Student: Which surface of the target, a cupin domain-containing protein from Candidatus Microthrix sp., does this antibody Fv cover?

Target: MYADLVDPPGAEGRKLSLVRYTIAPGAKLVPHVHPGVQMARIESGTLTYTIESGTALVRRAGSTTDEPETGPTTITLEVGDAVIEQDNMVHFGENRSSKELVIIAALLTKDGMKLAEPVTTTSAPD

Starting design: VH: EVQLVESGGDLVKPGGSLKLSCAASGFTFSKFDMSWVRQTPDKRLEWVATIAYDGGATYYPDSVKGRFTISRDNAKNTLYLQMSSLKSEDSAMYYCARALYSGTDVGGYWGQGTLVTVSA VL: DIVMTQSPSSLTVTAGEKVTMSCTSSQSLLMEIDDLDYLTWYQQKPGQPPKVLIYWADTRDSGVPDRFTGSGSGTDFTLTISSVQAEDLAVYYCQNDYGPPYTFGGGTKLELK

Predicted structure:
């Protein structure tokens, strides 16, 4: 966690967070959602990024245009690429390389909740 | 029901080669990472190899790197382990294991194992 | 490599007793991104393959009785059986799921008097 602010002006009840994530070679995250919005940018390494359901907005390095990516799909994000993840979007990342992966993320989430919530059921949704 | 059935275990001499297979059924095989895990005679468990659901990445511990190759055929629902340059310390029961989760599908499953014995 | 250490190596108890066993890792298994401990407990009954018991340190797999409780975080984890039953005779293993190499502990053997 680099910084956070609870109840930012104009977004009371939310928490603004700036975080640096380091993902070891070969590590894979469980599928999860955020209770809000995450914006993330690849600082070093390569992210293999899987959307199970929902749509992410991807901005490739050097572009000013966001491109929608709707799951189920797997894409690769490289240094300088950014992604915007909205709530209820089920996704996960993995580092398939032999190098450390570093991600800088900004999150605006419901205060009092974890920044990510794992999706743990194999049951069909209601 | 999820079933994982290993085959190909045998008695081999040191330096020999062997290919193990694992037939999978009861789940969407192509959604899951798959692993081989071995149990040595002293009952210790050792992870041997993992392959990503799409075959796009493989991982090995140093003890088998360069000697063992994990592979999969998603059209045939089959996982493989090609073993070469076998040593006596490779003697073990080899289990096929499905990753604990893929997407929202959760549940860890192991097969019954196939016995590999490396002896002079 | 993450070293997983289990203690004790064996336990002998009477049915109905509460047991605890420990698993420690040489590095934290807490993934900062999702606040989950990537630690899995296995049960291996005699003559059977290992079976997942608890994942993410404290979440019971489907069909696991609620007498099994996983707890702990970071580097220190505990498996507790609140009232041991005859069918709980097994070796219990912990495993790092944080990243390769996916190392196992040496196991704790549970025996009944």
């Amino acid at each position: 966690m680099y910084a956070d602010l609870v109840d930012p002006p104009g977004a009371e009840g939310r928490k603004l967070s700036l975080v640096r994530y380091t993902i070891a070679p070969g590590a894979k995250l469980v599928p999860h959602v955020h209770p809000g919005v995450q914006m993330a940018r690849i600082e070093s390494g390569t992210l293999t990024y899987t959307i199970e359901s929902g749509t992410a907005l991807v901005r490739r390095a050097g572009s000013t245009t966001d491109e929608p990516e709707t799951g189920p799909t797997t894409i690769t994000l490289e240094v300088g690429d950014a992604v915007i993840e909205q709530d209820n979007m089920v996704h996960f990342g993995e580092n398939r390389s032999s190098k450390e992966l570093v991600i800088i993320a900004a999150l605006l989430t419901k205060d009092g909740m974890k920044l990510a919530e794992p999706v743990t059921t194999t049951s069909a949704p209601d | 029901e999820v079933q994982l059935v290993e085959s190909g275990g045998d008695l081999v001499k040191p330096g020999g080669s062997l290919k193990l297979s694992c037939a999978a059924s009861g789940f969407t095989f192509s959604k899951f990472d798959m692993s081989w895990v071995r149990q040595t005679p002293d009952k210790r468990l050792e992870w041997v190899a993992t392959i990503a659901y799409d075959g796009g990445a493989t991982y090995y511990p140093d003890s088998v790197k360069g000697r063992f190759t994990i592979s999969r055929d998603n059209a045939k629902n089959t996982l493989y382990l090609q073993m070469s340059s076998l040593k006596s310390e490779d003697s073990a029961m080899y289990y096929c294991a499905r990753a604990l989760y893929s997407g929202t599908d959760v549940g860890g499953y192991w097969g019954q194992g196939t016995l590999v014995t490396v002896s002079a | 490599d993450i070293v997983m250490t289990q203690s004790p190596s064996s336990l002998t108890v009477t049915a109905g007793e509460k047991v605890t066993m420990s698993c420690t890792s040489s590095q934290s298994l807490l993934m900062e991104i999702d606040d989950l401990d990537y630690l899995t407990w296995y049960q291996q009954k005699p003559g059977q393959p290992p079976k997942v018991l608890i994942y993410w340190a404290d979440t019971r797999d489907s069909g696991v009785p609620d007498r099994f409780t996983g707890s702990g975080s970071g580097t220190d984890f505990t498996l507790t059986i609140s009232s041991v039953q005859a069918e709980d005779l097994a070796v219990y293993y912990c495993q790092n799921d944080y990243g390769p190499p996916y190392t196992f502990g040496g196991g704790t053997k549970l025996e009944l008097k």

Tutor: Mainly the stretch from Tyr21 to Val30, along with Thr74, Arg96 and the loop around Pro118 and Thr120. Binder residues carry VH or VL, the others are the target's, and numbering is sequential along each chain. All structures and binding effects here come from computation, not measurement.

Student: What comes of changing VH tyrosine 59 to isoleucine and VH threonine 104 to isoleucine?

Tutor: The modelled interface deteriorates, so the parent sequence, our running best, remains the starting one. VH Tyr59 rests against Gly26, which isoleucine only grazes, and VH Ile104 finds no lasting contact. The binder also shifts, and VH Tyr101 leaves Val30. Neither change can be blamed alone.

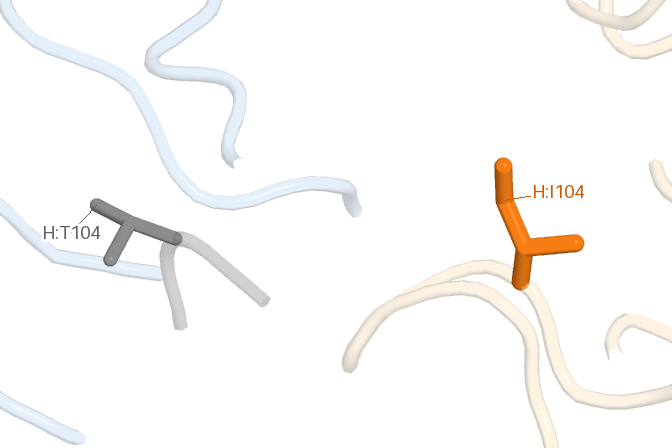
VH threonine 104 to isoleucine, old side chain gray and new orange, with no target residue (blue in close-ups) near enough to draw. Each close-up shows one of several predicted models, with close polar atoms joined by dashes; only those that persist from model to model count as bonds in the text.

Student: And VH aspartate 33 to tyrosine with VH tyrosine 53 to phenylalanine?

Tutor: The pair is predicted to be tolerated, without gain, and is not kept. VH Asp33's salt bridge to Lys28 gives way to packing against Lys28 and Glu94 and a hydrogen bond to Glu94. VH Phe53, lacking the hydroxyl, trades a hydrogen bond to Thr74 for contact with Phe92. These exchanges may cancel.

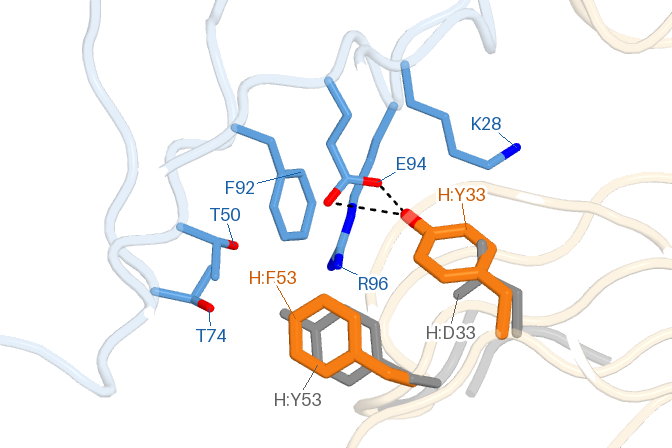
VH aspartate 33 to tyrosine and VH tyrosine 53 to phenylalanine, with target Lys28, Thr74, Phe92 and Glu94.

Student: What about VH tyrosine 101 to tryptophan and VL tyrosine 38 to phenylalanine?

Tutor: Predicted binding is about the same, and the parent sequence stays. VH Trp101 keeps Val30 and reaches Pro31, while VL Phe38 still touches Val30 but cannot hydrogen-bond to its backbone. VL Asp34 picks up such a bond, perhaps compensating.

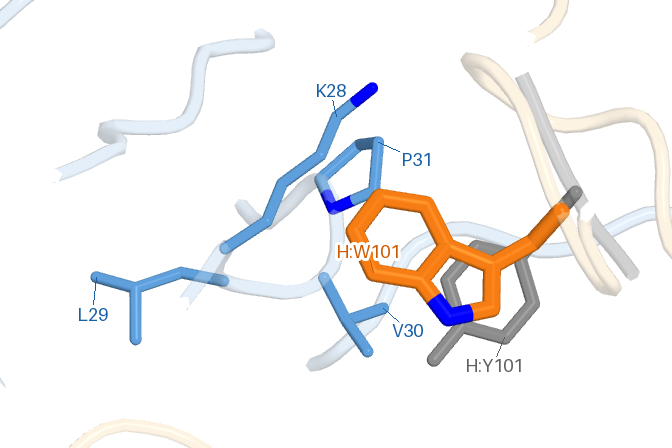
VH tyrosine 101 to tryptophan, with target Val30 and Pro31.

Student: How does VL methionine 31 to phenylalanine fare alongside VL tyrosine 55 to arginine?

Tutor: This variant is predicted to weaken binding and is dropped. VL Phe31 keeps methionine's contact with Leu29 and adds Ile23 and Ala27, while VL position 55, in the framework, has no consistent target contact either way. The contacts do not explain the loss.

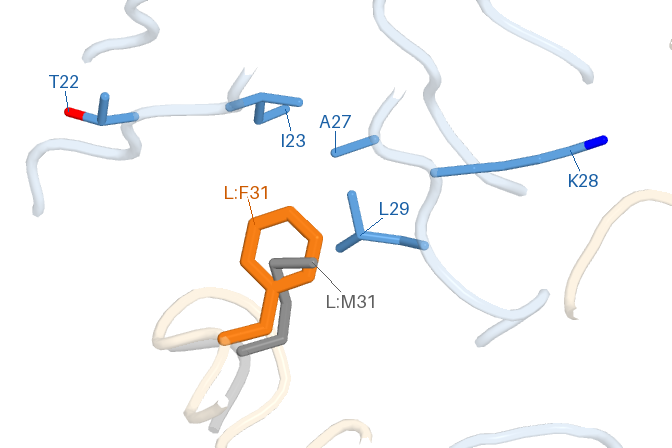
VL methionine 31 to phenylalanine, with target Ile23, Ala27 and Leu29.

Student: What of VH tyrosine 53 to aspartate with VH threonine 104 to phenylalanine?

Tutor: The modelled interface holds level, so neither is adopted. VH Asp53 forms a salt bridge with Arg96 in place of tyrosine's hydrogen bond to Thr74. VH Phe104 lies against Val30, whereas threonine only brushes the loop around Thr121.

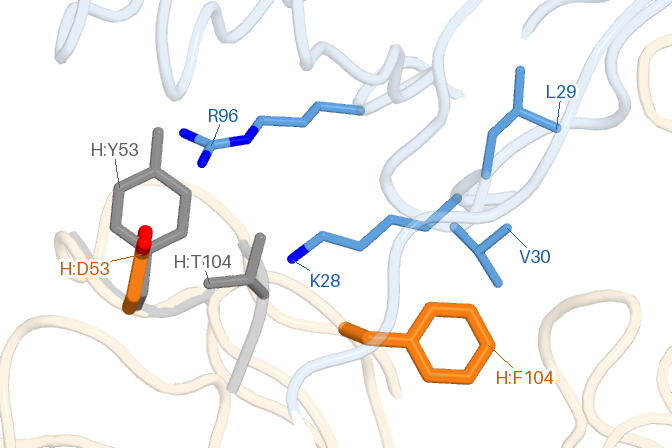
VH tyrosine 53 to aspartate and VH threonine 104 to phenylalanine, with target Val30 and Arg96.

Student: And VH tyrosine 101 to isoleucine plus VL glutamate 32 to glutamine?

Tutor: By the model, it is about as likely to bind as the parent sequence, which stands. VH Ile101 meets Thr120 instead of Val30, which VH Thr104 now covers. VL Gln32 turns a marginal contact into packing against Tyr21 and hydrogen bonds to the backbone of Arg20 and Thr22. Such bonds may merely replace bonds to water.

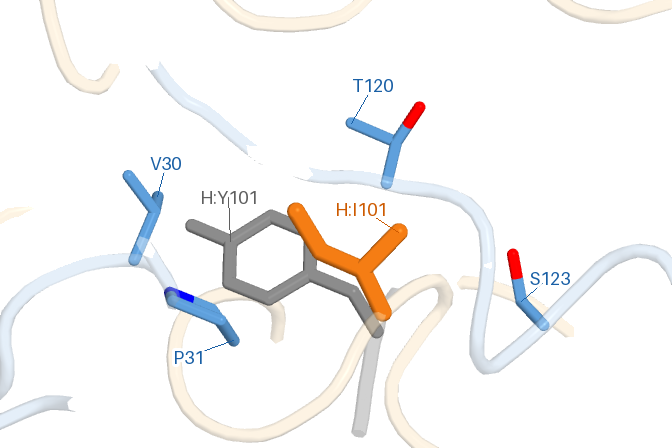
VH tyrosine 101 to isoleucine, with target Val30 and Thr120.

Student: What happens with VH glycine 56 to threonine and VL proline 100 to asparagine?

Tutor: Together they are predicted to be severely damaging, and both are discarded. VH Thr56 hydrogen-bonds to Arg96, which glycine hardly reaches. But VL Pro100's packing against Gly26 is gone, and asparagine only skims Pro25. A rigid proline ring may suit the exposed backbone of a glycine, though this variant cannot separate the two changes.

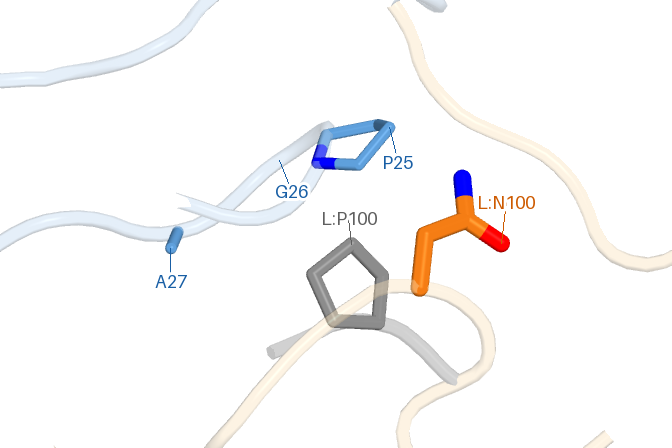
VL proline 100 to asparagine, with target Pro25, Gly26 and Ala27.

Student: How about VH alanine 57 to glutamate and VH glycine 103 to tyrosine?

Tutor: That variant is less likely to bind, by the model, and is set aside. VH Glu57 touches Arg96 as alanine does, without a salt bridge. VH Tyr103 packs along Thr120 to Thr122 and bonds to the backbone there, where glycine offers little. However, the binder shifts, parting VH Tyr101 from Val30, VL Ile33 from Ile23 and VL Trp56 from Thr120, which may outweigh the gains.

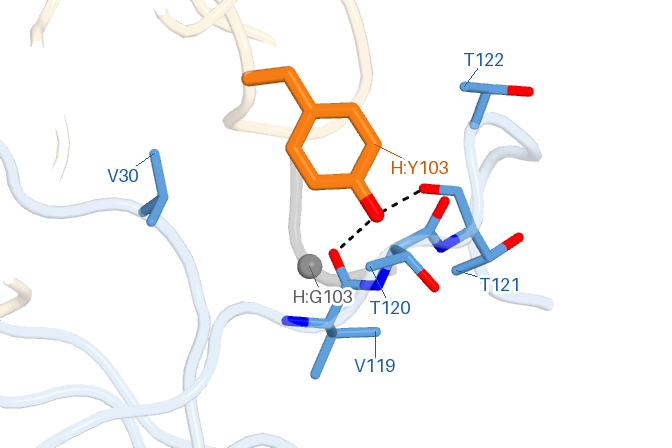
VH glycine 103 to tyrosine, with target Thr120, Thr121 and Thr122.

Student: What about VH phenylalanine 32 to histidine with VL glycine 99 to arginine?

Tutor: The pair is predicted to be advantageous, and both enter the parent sequence. VL Arg99 lies against Ala24 and Ala27, where glycine makes no lasting contact, and VH Thr104 gains Pro31. VH position 32 has no stable target contact before or after. Packing by arginine's long side chain is a plausible cause, but it is not isolated.

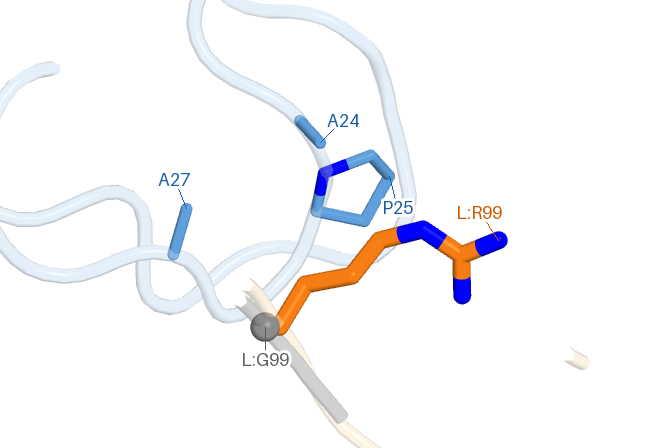
VL glycine 99 to arginine, with target Ala24, Pro25 and Ala27.

Student: And VH alanine 99 to glycine with VL aspartate 34 to leucine?

Tutor: The modelled interface improves, and both changes carry forward. Where VL Asp34 only grazes the target, leucine settles against Leu29, Val30 and His32, a largely nonpolar patch that probably suits it better than a charge. VH position 99 has no steady partner either way, though glycine could contribute by altering its loop. Elsewhere, VH Tyr53 gains Phe92 and VH Tyr101 gains Pro31, while VH Thr104 loses Pro31 and Thr121.

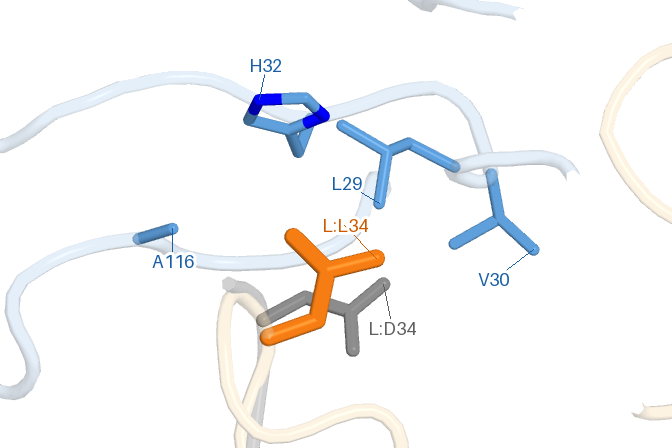
VL aspartate 34 to leucine, with target Leu29, Val30 and His32.

Student: What follows from VH tyrosine 101 to proline and VL aspartate 35 to tyrosine?

Tutor: They are predicted to be tolerated, but no better, so neither stays. VH Pro101 gives up tyrosine's packing against Val30 and Pro31, and VL Tyr35 loses aspartate's salt bridge to Lys114. New contacts with the target's tail, VH Val2 to Pro125 and VH Thr28 to Asp126, may offset this.

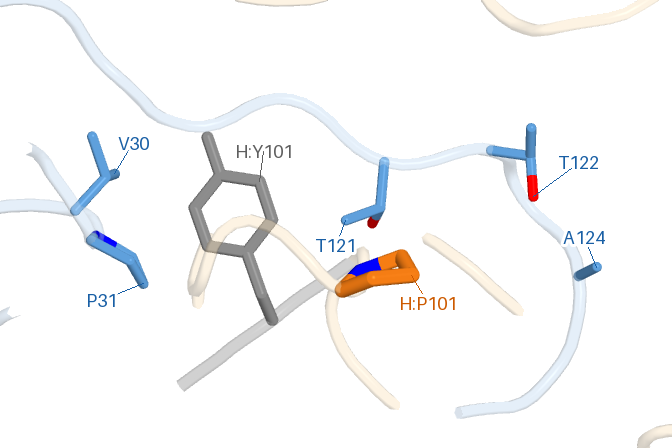
VH tyrosine 101 to proline, with target Val30, Pro31 and Thr121.

Student: What does VH aspartate 105 to valine do?

Tutor: It is predicted to strengthen binding and joins the parent sequence. Aspartate holds no lasting contact, whereas valine packs against Lys28, and VH Tyr101 gains Glu52. This single change earns the credit, presumably because lysine's hydrocarbon stem offers a nonpolar surface despite its charged tip.

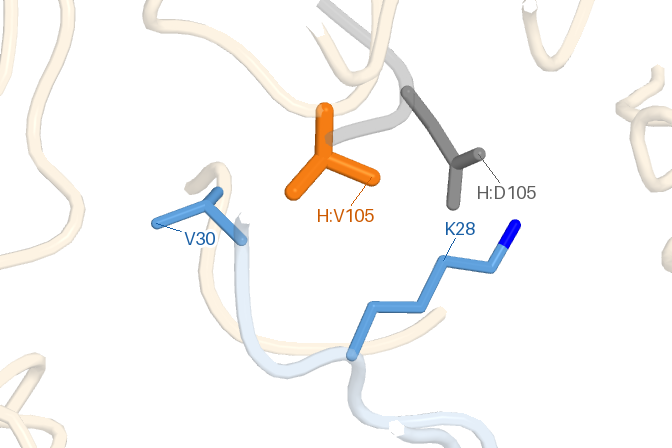
VH aspartate 105 to valine, with target Lys28 and Val30.

Student: And VH lysine 31 to isoleucine with VH valine 105 to phenylalanine?

Tutor: Predicted binding hardly moves, and the parent sequence is retained. VH Ile31 touches Pro125 but forfeits lysine's salt bridge to Glu52 and contact with Ala124. VH Phe105 keeps Lys28 and extends to Val30, possibly balancing that loss.

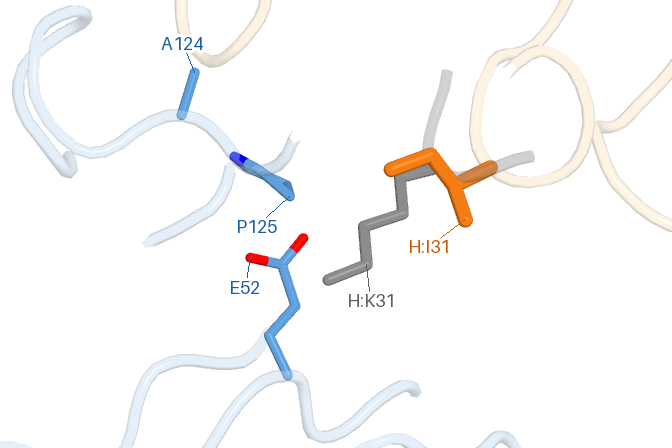
VH lysine 31 to isoleucine, with target Glu52, Ala124 and Pro125.

Student: What does VL proline 100 to lysine do?

Tutor: The modelled interface deteriorates sharply, and the change is rejected. Lysine hydrogen-bonds to the backbone of Gly26 but loses proline's packing there. With the earlier asparagine variant, this suggests that a flexible polar side chain cannot replace proline's fit or its restraint on the loop.

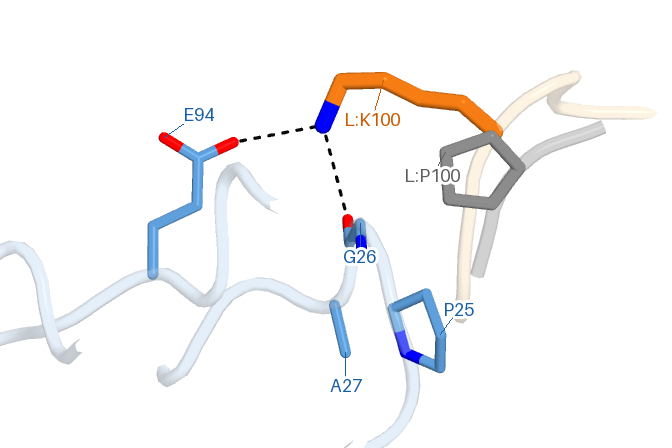
VL proline 100 to lysine, with target Pro25, Gly26, Ala27 and Glu94.

Student: Which design is best overall?

Tutor: The one combining VH phenylalanine 32 to histidine, VH alanine 99 to glycine, VH aspartate 105 to valine, VL aspartate 34 to leucine and VL glycine 99 to arginine. By the model, it is far more likely to bind than the start, and its interface is confidently predicted.

Final design: VH: EVQLVESGGDLVKPGGSLKLSCAASGFTFSKHDMSWVRQTPDKRLEWVATIAYDGGATYYPDSVKGRFTISRDNAKNTLYLQMSSLKSEDSAMYYCARGLYSGTVVGGYWGQGTLVTVSA VL: DIVMTQSPSSLTVTAGEKVTMSCTSSQSLLMEILDLDYLTWYQQKPGQPPKVLIYWADTRDSGVPDRFTGSGSGTDFTLTISSVQAEDLAVYYCQNDYRPPYTFGGGTKLELK

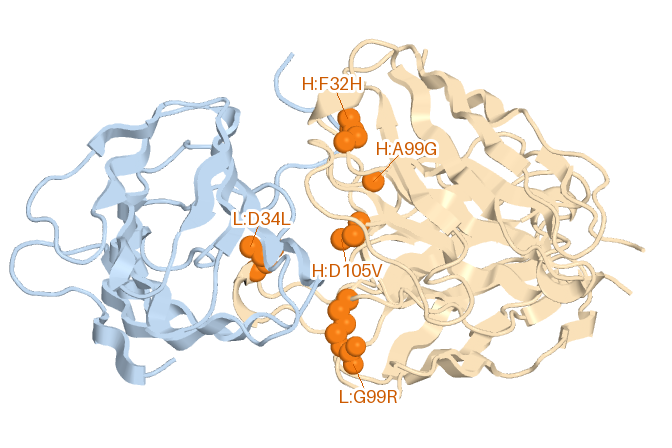
The whole final complex, target pale blue and binder pale orange, with side chains that differ from the start as orange spheres.

Student: So what does this target want from a binder?

Tutor: The predictions favor nonpolar packing along Gly26 to His32: VL Pro100 on Gly26, a hydrophobic side chain at VH position 105 against Lys28, and VL Met31, VL Ile33 and VL Leu34 around Leu29. VL Trp56 covers Val30, Pro118 and Thr120. Salt bridges join VH Lys31 to Glu52, VH Asp33 to Lys28 and VH Asp54 to Arg96, although the first two appear replaceable in paired changes, as do VH Tyr53 and VH Tyr101.

Above all, the predictions argue against swapping VL Pro100 for a polar residue. They also disfavor the combinations that shift the binder off its established contacts, and extra hydrogen bonds or larger rings bring no reliable predicted gain.